Target, a hydrogenase maturation protease from the Terrabacteria group: METVIIGCGNLLRGDDGVGPILIRRLWELGLPPGVRVVDGGTAGMDVAFQMRGAARVIIVDASRTGAAPGSLYRVPGATLEQIPPPQGMNLHAFRWDYALAFARWLLKEEYPRDVTVYLIEGACFDPGAPLSQAVTVSVESLAHQMLTELNASLQRT

Starting design, a 65-residue minibinder: QYRYTLDEIEALANGVEVEGAEQDIFNDSDDPEKRDFLIHAHTKKGLLILKKVGKKITRTLIPPI

Structure prediction before any mutation:
Amino acid sequence: METVIIGCGNLLRGDDGVGPILIRRLWELGLPPGVRVVDGGTAGMDVAFQMRGAARVIIVDASRTGAAPGSLYRVPGATLEQIPPPQGMNLHAFRWDYALAFARWLLKEEYPRDVTVYLIEGACFDPGAPLSQAVTVSVESLAHQMLTELNASLQRT
Amino acid sequence: QYRYTLDEIEALANGVEVEGAEQDIFNDSDDPEKRDFLIHAHTKKGLLILKKVGKKITRTLIPPI
């Protein structure tokens, strides 16, 4: 059974690059059997495309809510149940919640039963800015936490 | 830099129009009661996800990990 980890966001915009950077770090640390990582980019249709056929999907994205930079949230996929798809294809900016709502509508029974979203609160989203230090610390922490959980899941199966 | 005050979140949950909220609405309608939205807000206890679909309003609080 395949687990797909999708890192979302724009590498060119400071902390919005946290998703792609985290999946690169996971790949560097070593992926367990049955786990792959994918750059989901900034388009919701790419996320839906990558989710098809996976038993488990983990989304990683930045948040910008005013919380302390580097704050981590784990959002259960059930939070997005019963949301109608966004109207048309007018998704000018990526939103993980709208992308998952669209994927649920498109994939129907093929939508993965196990979806989780990790959010990392960003501090700076300026073009060309590096990842902030608080976000960098949280990336390292979350990467190790995710690998520990994924390896523990293999033991149970 | 959060998007909404707590008063604005309460207004949205009760079907009251809030200026600028249309960017969080995912089926636009002239009738505010028929609009659906999904809003993320920072609170002292964590990330609040406010969801309105039809007449059903759901609040989900996600504490930081």

The binder began with its four strands against the target's Thr65–Ala67 loop, its Leu72–Val75 strand, the stretch from Thr79 to Gln87, and Arg95–Tyr98. All structures and binding effects described here are model predictions, not experimental findings. Each step mutated the binder, starting from the best design so far, and only improvements were carried forward.

## Step 1

Asp24Arg, Leu38Ile and Leu47Glu came first. Asp24 had formed a salt bridge with target Arg95, Leu38 had lain against target Ile83 and Asp97, and Leu47 against target Tyr73. Judged against the starting design, the trio diminished predicted binding. No reliable pose emerged, though facing an arginine with another arginine and charging a hydrophobic contact were both plausible costs.

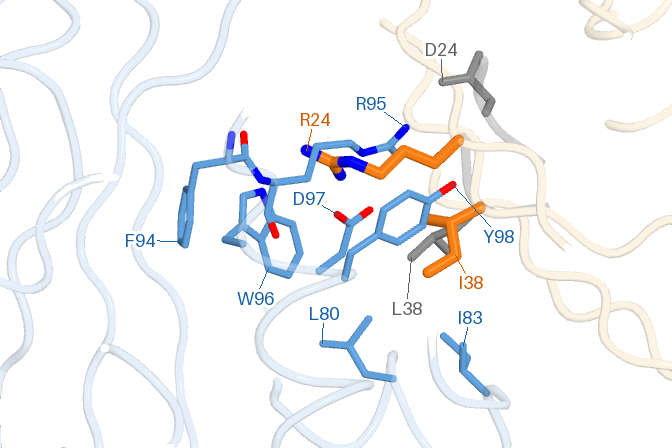
Asp24Arg and Leu38Ile, laid onto the earlier pose near target Ile83, Arg95 and Asp97, with old side chains gray, new ones orange and target residues blue. Dashes in these pictures mark polar contacts in a single prediction; the text counts only contacts that most of the models share.

## Step 2

His42Arg, Ile49Val and Ile65Val altered three contacts: His42 with target Thr65–Ala67, Ile49 with target Val75 and Thr79, and Ile65 with target Leu72, Arg74 and Tyr118. The variant's modelled grip loosened. Its placement was uncertain, but the two shorter side chains may have filled their sites less well.

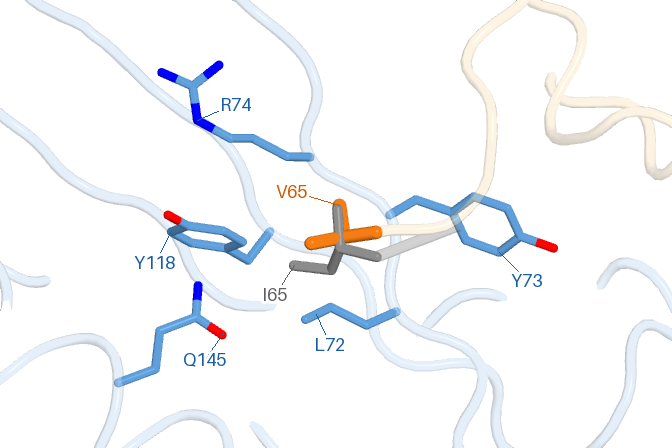
Ile65Val with target Leu72, Arg74 and Tyr118.

## Step 3

His40Leu was paired with Lys45Glu. His40, in the second strand, had touched target Trp96 and hydrogen-bonded to target Asp97, while loop residue Lys45 had no lasting contact. The prediction was enhanced binding, and both were kept. Leu40 gave up the hydrogen bond but stayed against the tryptophan, which may prefer a nonpolar neighbor. Glu45 made no steady contact, although an effect of its charge could not be excluded.

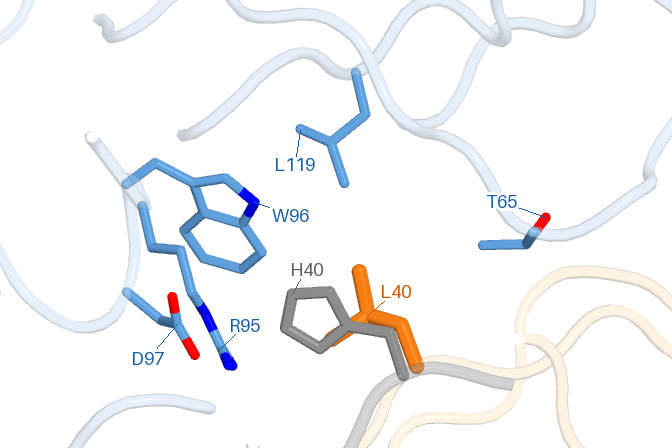
His40Leu with target Trp96 and Asp97.

## Step 4

Asp24Ile, Phe26Ile and Asn27Thr rewrote the first strand. Asp24 had paired with target Arg95, Phe26 had nestled among target Ile83, Pro84, Tyr98 and their neighbors, and Asn27 had touched target Gln87. The computed outcome was a large improvement, and all three were carried forward.

Ile24 rested on target Trp96 and Asp97, Ile26 had no steady partner, and Thr27 only grazed target Gln87. Earlier in the strand, binder Ala21 gained a backbone-to-backbone hydrogen bond with target Thr65, and binder Glu22 bonded to the backbone of target Arg64. This new anchoring may have outweighed the lost contacts.

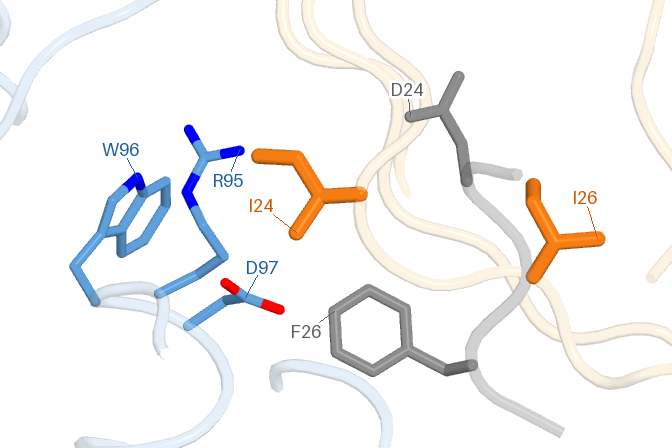
Phe26Ile and Asp24Ile, with the old binder laid onto the new pose, near target Arg95, Trp96 and Asp97.

## Step 5

Gly20Thr, Leu38Met and Lys51Arg followed. Gly20 had brushed target Thr65, Leu38 had sat on target Trp96 and Asp97, and Lys51 had bonded to the backbone of target Thr79 and Glu81. Afterward, the binder was predicted to hold more loosely than the best design so far.

The pose shifted. Thr20 bonded to the backbone of target Thr65, Met38 reached target Phe94, and Arg51 swapped its old bonds for ones to target Pro84 and Asp97. These gains apparently did not repay the losses, which included binder Glu22's salt bridge to target Arg95.

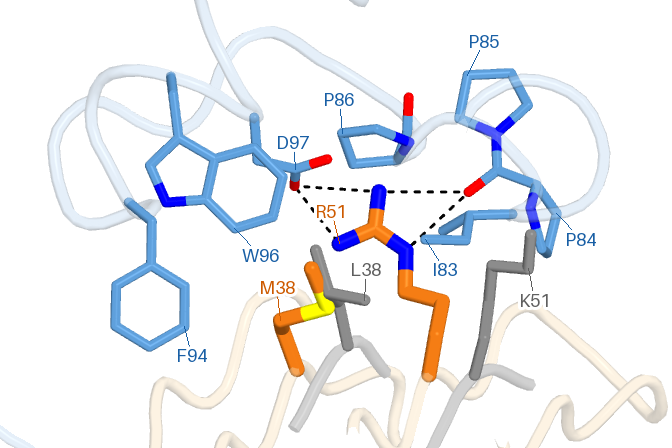
Lys51Arg and Leu38Met with target Ile83, Pro84, Phe94 and Asp97.

## Step 6

Glu22Leu, Phe37Leu and Leu47Phe were combined. Glu22 had engaged target Arg64 and Arg95, Phe37 had skimmed target Pro84, and Leu47 had touched target Tyr73. With these present, the expected hold loosened sharply. No dependable pose was found, but leucine could supply neither the glutamate's salt bridge nor its side-chain hydrogen bonding.

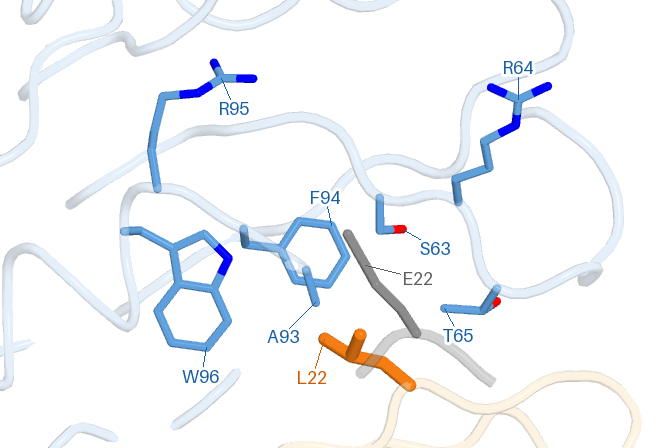
Glu22Leu with target Arg64 and Arg95.

## Step 7

Ile24Met and Gly46Leu replaced an isoleucine lying on target Trp96 and Asp97 and a glycine at the fringe of target Tyr73. Against the best design so far, they greatly diminished predicted binding. Met24 lay on target Arg95 instead, Leu46 added little contact, and binder Ala21 lost its bond to target Thr65. Either mutation might have unsettled the first strand.

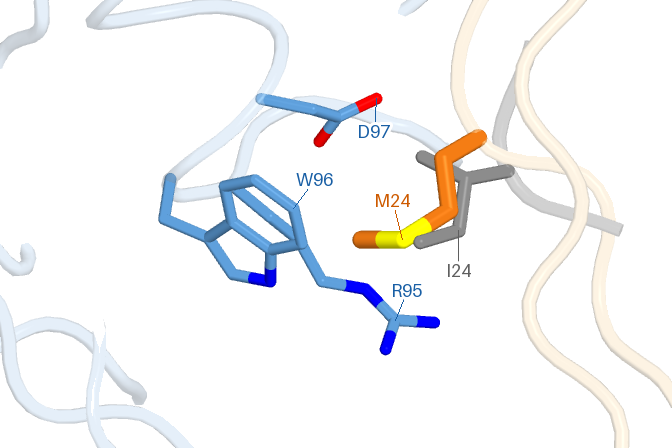
Ile24Met with target Arg95, Trp96 and Asp97.

## Step 8

Glu22Leu returned with Gly46Arg and Lys51Tyr. Glu22 had held target Arg64 and Arg95, Gly46 had grazed target Tyr73, and Lys51 had bonded to the backbone of target Thr79 and Glu81. The modelled grip became much looser, with no trustworthy pose. Removing two charged anchors at once was a likely cause.

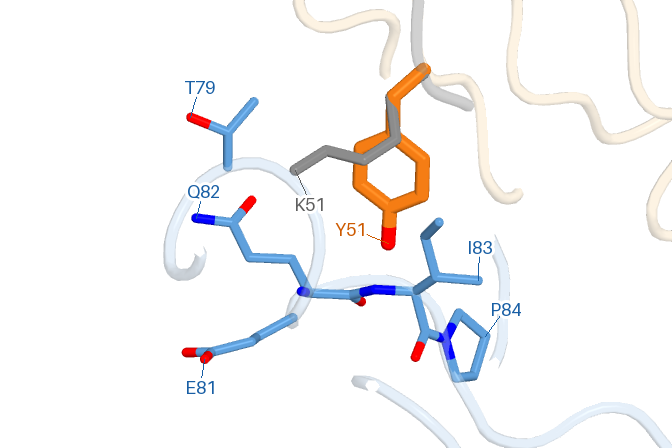
Lys51Tyr with target Thr79, Glu81 and Ile83.

## Step 9

Glu22Arg, Leu38Phe and Ile65Leu changed the partners of target Arg64 and Arg95, of target Trp96 and Asp97, and of target Leu72, Arg74 and Tyr118, respectively. The prediction was greatly reduced binding. Arg22 paired with target Asp97, Phe38 left target Trp96 for Leu80 and Ile83, and Leu65 kept the old contacts. Binder Ala21's backbone bond disappeared, suggesting a disturbed first strand.

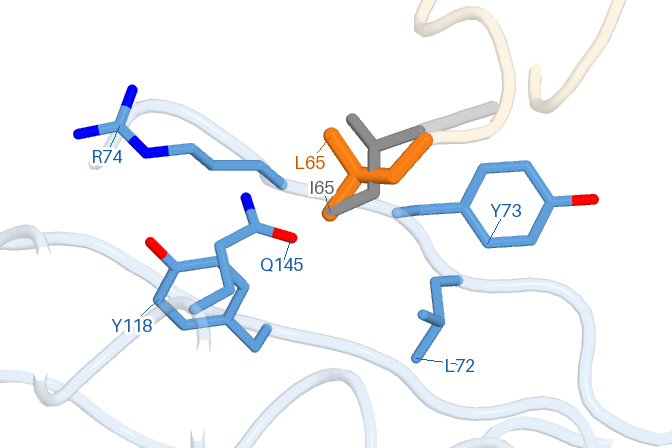
Ile65Leu with target Leu72, Tyr73, Arg74 and Tyr118.

## Step 10

Glu22Arg was tried with Leu47Gln and Pro63Glu. Glu22 had bridged target Arg64 and Arg95, while Leu47 had leaned on target Tyr73 and Pro63 had just reached it. The computed outcome was a steep decline. Gln47 and Glu63 kept similar contacts. Arg22 again found target Asp97, but sat close to the positive target Arg95, and binder Ala21's bond was lost. Repulsion probably contributed.

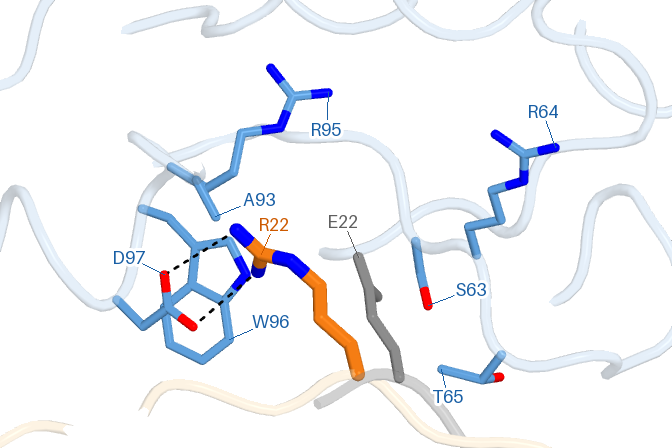
Glu22Arg with target Arg64, Arg95 and Asp97.

## Step 11

Phe37Ile and Ile62Ser altered a faint contact with target Pro84 and a fourth-strand contact with target Tyr73 and Pro76. The binder was then predicted to hold more loosely than the best design so far. Ile37 had no steady partner, and Ser62 bonded to the backbone of target Arg74. Binder Pro64 left target Tyr73 and binder Leu40 left target Trp96, so one hydrogen bond seemed a poor trade for the lost packing.

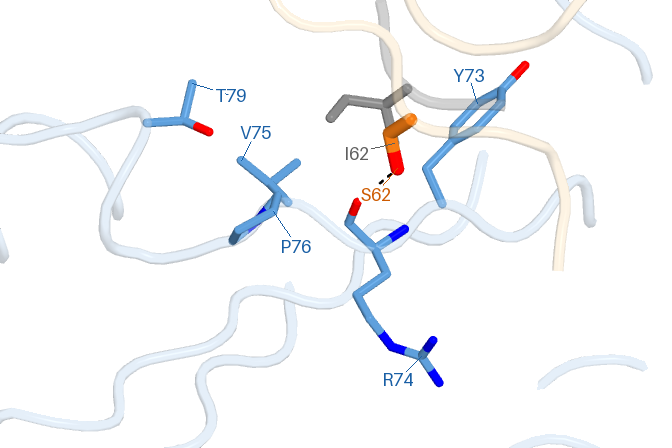
Ile62Ser with target Tyr73, Arg74 and Pro76.

## Step 12

Thr27Asn, Phe37Lys and His42Asn came next. Thr27 and Phe37 had lightly touched target Gln87 and Pro84, respectively, and His42 had covered target Thr65–Ala67. With these mutations, the expected hold weakened greatly. Asn27 and Asn42 kept their predecessors' contacts, and Lys37 made no lasting one. Binder Ala21's bond to target Thr65 vanished, perhaps because asparagine supported that loop less well than histidine.

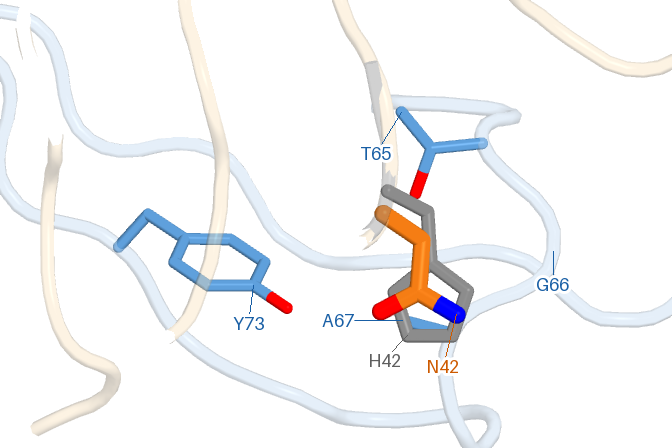
His42Asn with target Thr65, Gly66 and Ala67.

## Step 13

Val53Leu, Pro63Met and Ile65Asp were made together. Val53 had touched target Pro84, Pro63 had skimmed target Tyr73, and Ile65 had rested among target Leu72, Arg74 and Tyr118. Relative to the best design so far, predicted binding was much diminished.

Leu53 added target Gln82, and Met63 remained peripheral. Asp65 kept the backbone bond to target Leu72 and gained a hydrogen bond to target Gln145, but stopped packing against target Arg74 and Tyr118. That nonpolar cover was probably worth more.

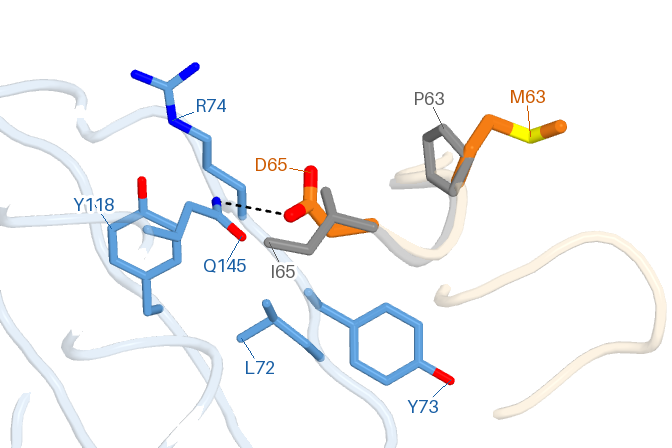
Ile65Asp and Pro63Met with target Leu72, Tyr73, Arg74, Tyr118 and Gln145.

## Step 14

Ala11Lys, Ile24Ser and Ile26Phe were introduced. Ile24 had lain on target Trp96 and Asp97, while neither Ile26 nor the helix residue Ala11 had a steady contact. The modelled grip tightened, and all three were kept.

Ser24 hydrogen-bonded to target Arg95 and Asp97 and touched target Tyr98. The restored Phe26 settled among target Ile83, Pro84, Asp97, Tyr98 and Ala101, and Lys11 stayed off the interface. A small hydroxyl between opposite charges and a ring in a largely hydrophobic patch both made chemical sense, though their effects were not separated.

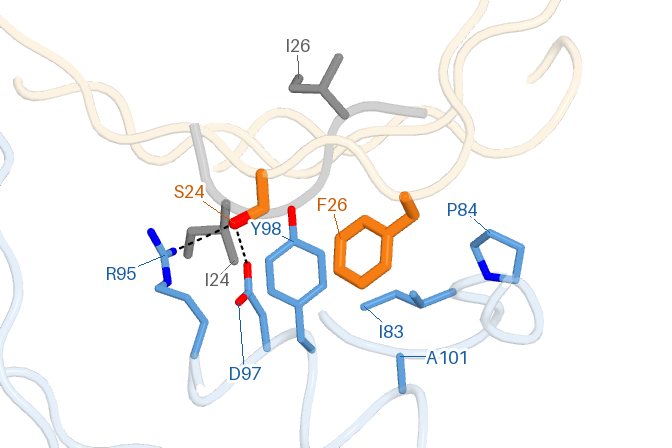
Ile26Phe and Ile24Ser, with the old binder laid onto the new pose, near target Ile83, Arg95, Asp97 and Tyr98.

## Step 15

Lys51Phe, Pro63Ile and Pro64His replaced the lysine bonded to target Thr79 and Glu81 and two prolines beside target Tyr73. The prediction was far weaker binding, without a credible pose. Phenylalanine could not donate the lysine's hydrogen bonds, and losing the prolines may have loosened the binder's tail.

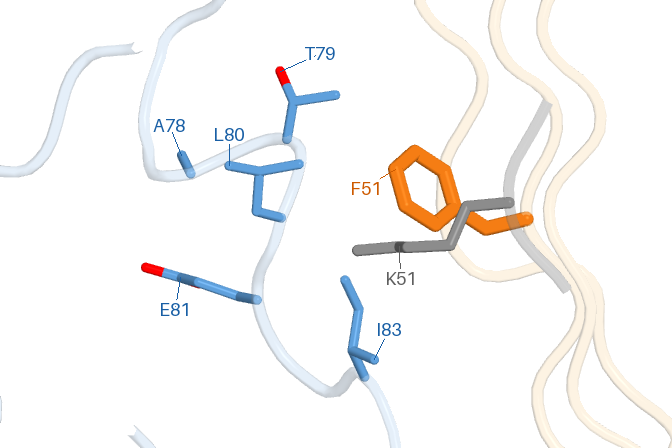
Lys51Phe, laid onto the earlier pose, with target Thr79, Glu81 and Ile83.

## Step 16

Leu47Tyr, Ile62Phe and Ile65Phe put rings in place of two side chains on target Tyr73 and one among target Leu72, Arg74 and Tyr118. The computed outcome was a large decline. The pose was too uncertain to read, but three aromatics may have crowded a surface that accommodated aliphatic residues.

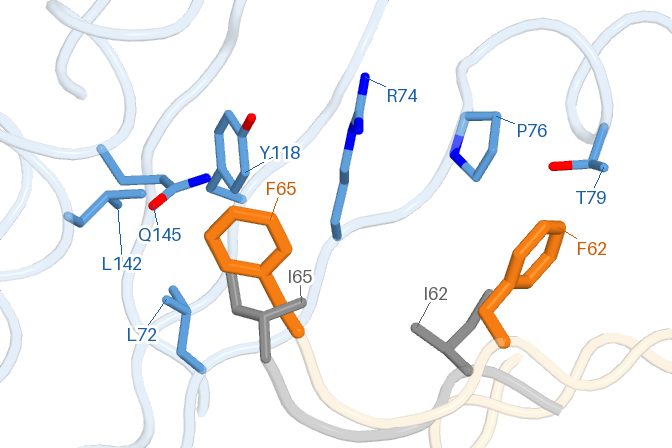
Ile65Phe and Ile62Phe with target Leu72, Arg74, Pro76 and Tyr118.

## Step 17

Gly20His and Ile25Trp enlarged two first-strand residues. Gly20 had brushed target Thr65, and Ile25 had made a backbone hydrogen bond to target Tyr98. The binder was then predicted to hold far more loosely than the best design so far. Trp25 kept that bond, and His20 bonded to the backbone of target Thr65. Binder Ala21 lost its own bond there, so the histidine may have displaced a more useful interaction.

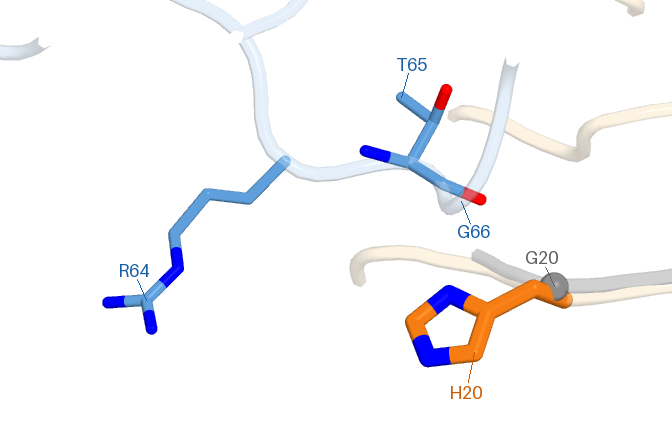
Gly20His with target Thr65 and Gly66.

## Step 18

Glu22Asp, Ile25Glu and Leu47His changed the partners of target Arg64 and Arg95, target Tyr98, and target Tyr73, respectively. With these in place, the expected hold loosened greatly. Asp22 kept the salt bridge to target Arg95 but lost target Arg64, suggesting that length mattered as well as charge. Glu25 lost the backbone bond, and although His47 added target Thr65, binder Ile49 slipped off target Val75.

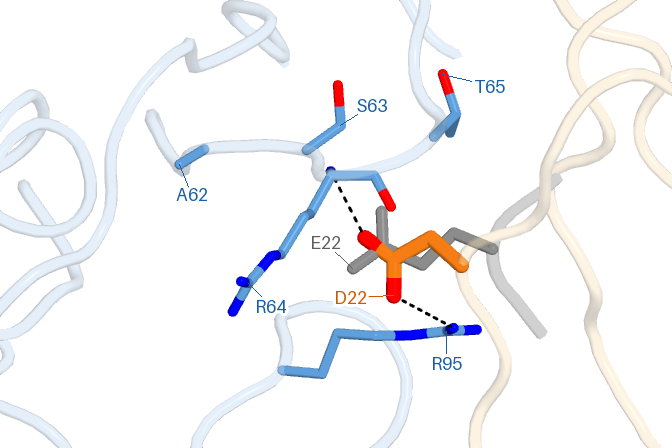
Glu22Asp with target Arg64 and Arg95.

## Step 19

Ala21Gly and Lys56Arg altered the residue bonded to target Thr65 and a lysine that just reached target Gln82. Judged against the best design so far, they greatly diminished predicted binding. Gly21 kept the backbone bond, Arg56 had no steady contact, and only minor packing was lost elsewhere. The contacts did not explain so large a drop, though glycine may have made the strand too flexible.

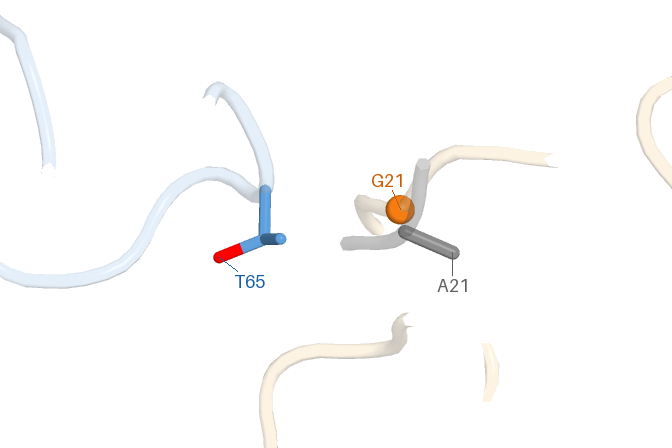
Ala21Gly with target Thr65.

## The best design and what the target favored

The best design came from step 14: QYRYTLDEIEKLANGVEVEGAEQSIFTDSDDPEKRDFLILAHTKEGLLILKKVGKKITRTLIPPI

It differed from the start by Ala11Lys, Asp24Ser, Asn27Thr, His40Leu and Lys45Glu. It was predicted to bind far better, and its modelled interface was confident.

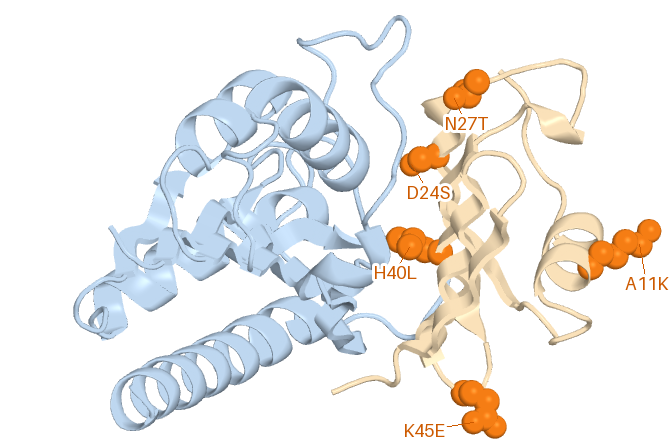
The whole final complex, with the target pale blue, the binder pale orange and side chains that differ from the start as orange spheres.

Every step combined mutations, so preferences at single positions remain inferences. In the binder's first strand, the predictions favored Ala21 paired with the backbone of target Thr65, and a full-length glutamate at 22 reaching target Arg64 and Arg95. They also favored a small hydroxyl at 24 between target Arg95 and Asp97, Ile25 bonding through its backbone to target Tyr98, and an aromatic ring at 26 against target Ile83, Pro84 and Tyr98.

Elsewhere, they favored leucines at binder positions 38 and 40 on target Trp96, His42 on the target's Thr65 loop, and Lys51 bonding to the backbone of target Thr79 and Glu81. Binder Leu47, Ile49, Ile62, Pro64 and Ile65 supplied moderately sized nonpolar cover along the target's Leu72–Val75 strand.

The predictions disfavored designs that replaced Glu22 or Lys51, put polar or aromatic groups at binder positions 47, 62 or 65, or broke the bond between binder Ala21 and target Thr65. New hydrogen bonds seldom appeared to make up for the anchoring or packing they displaced.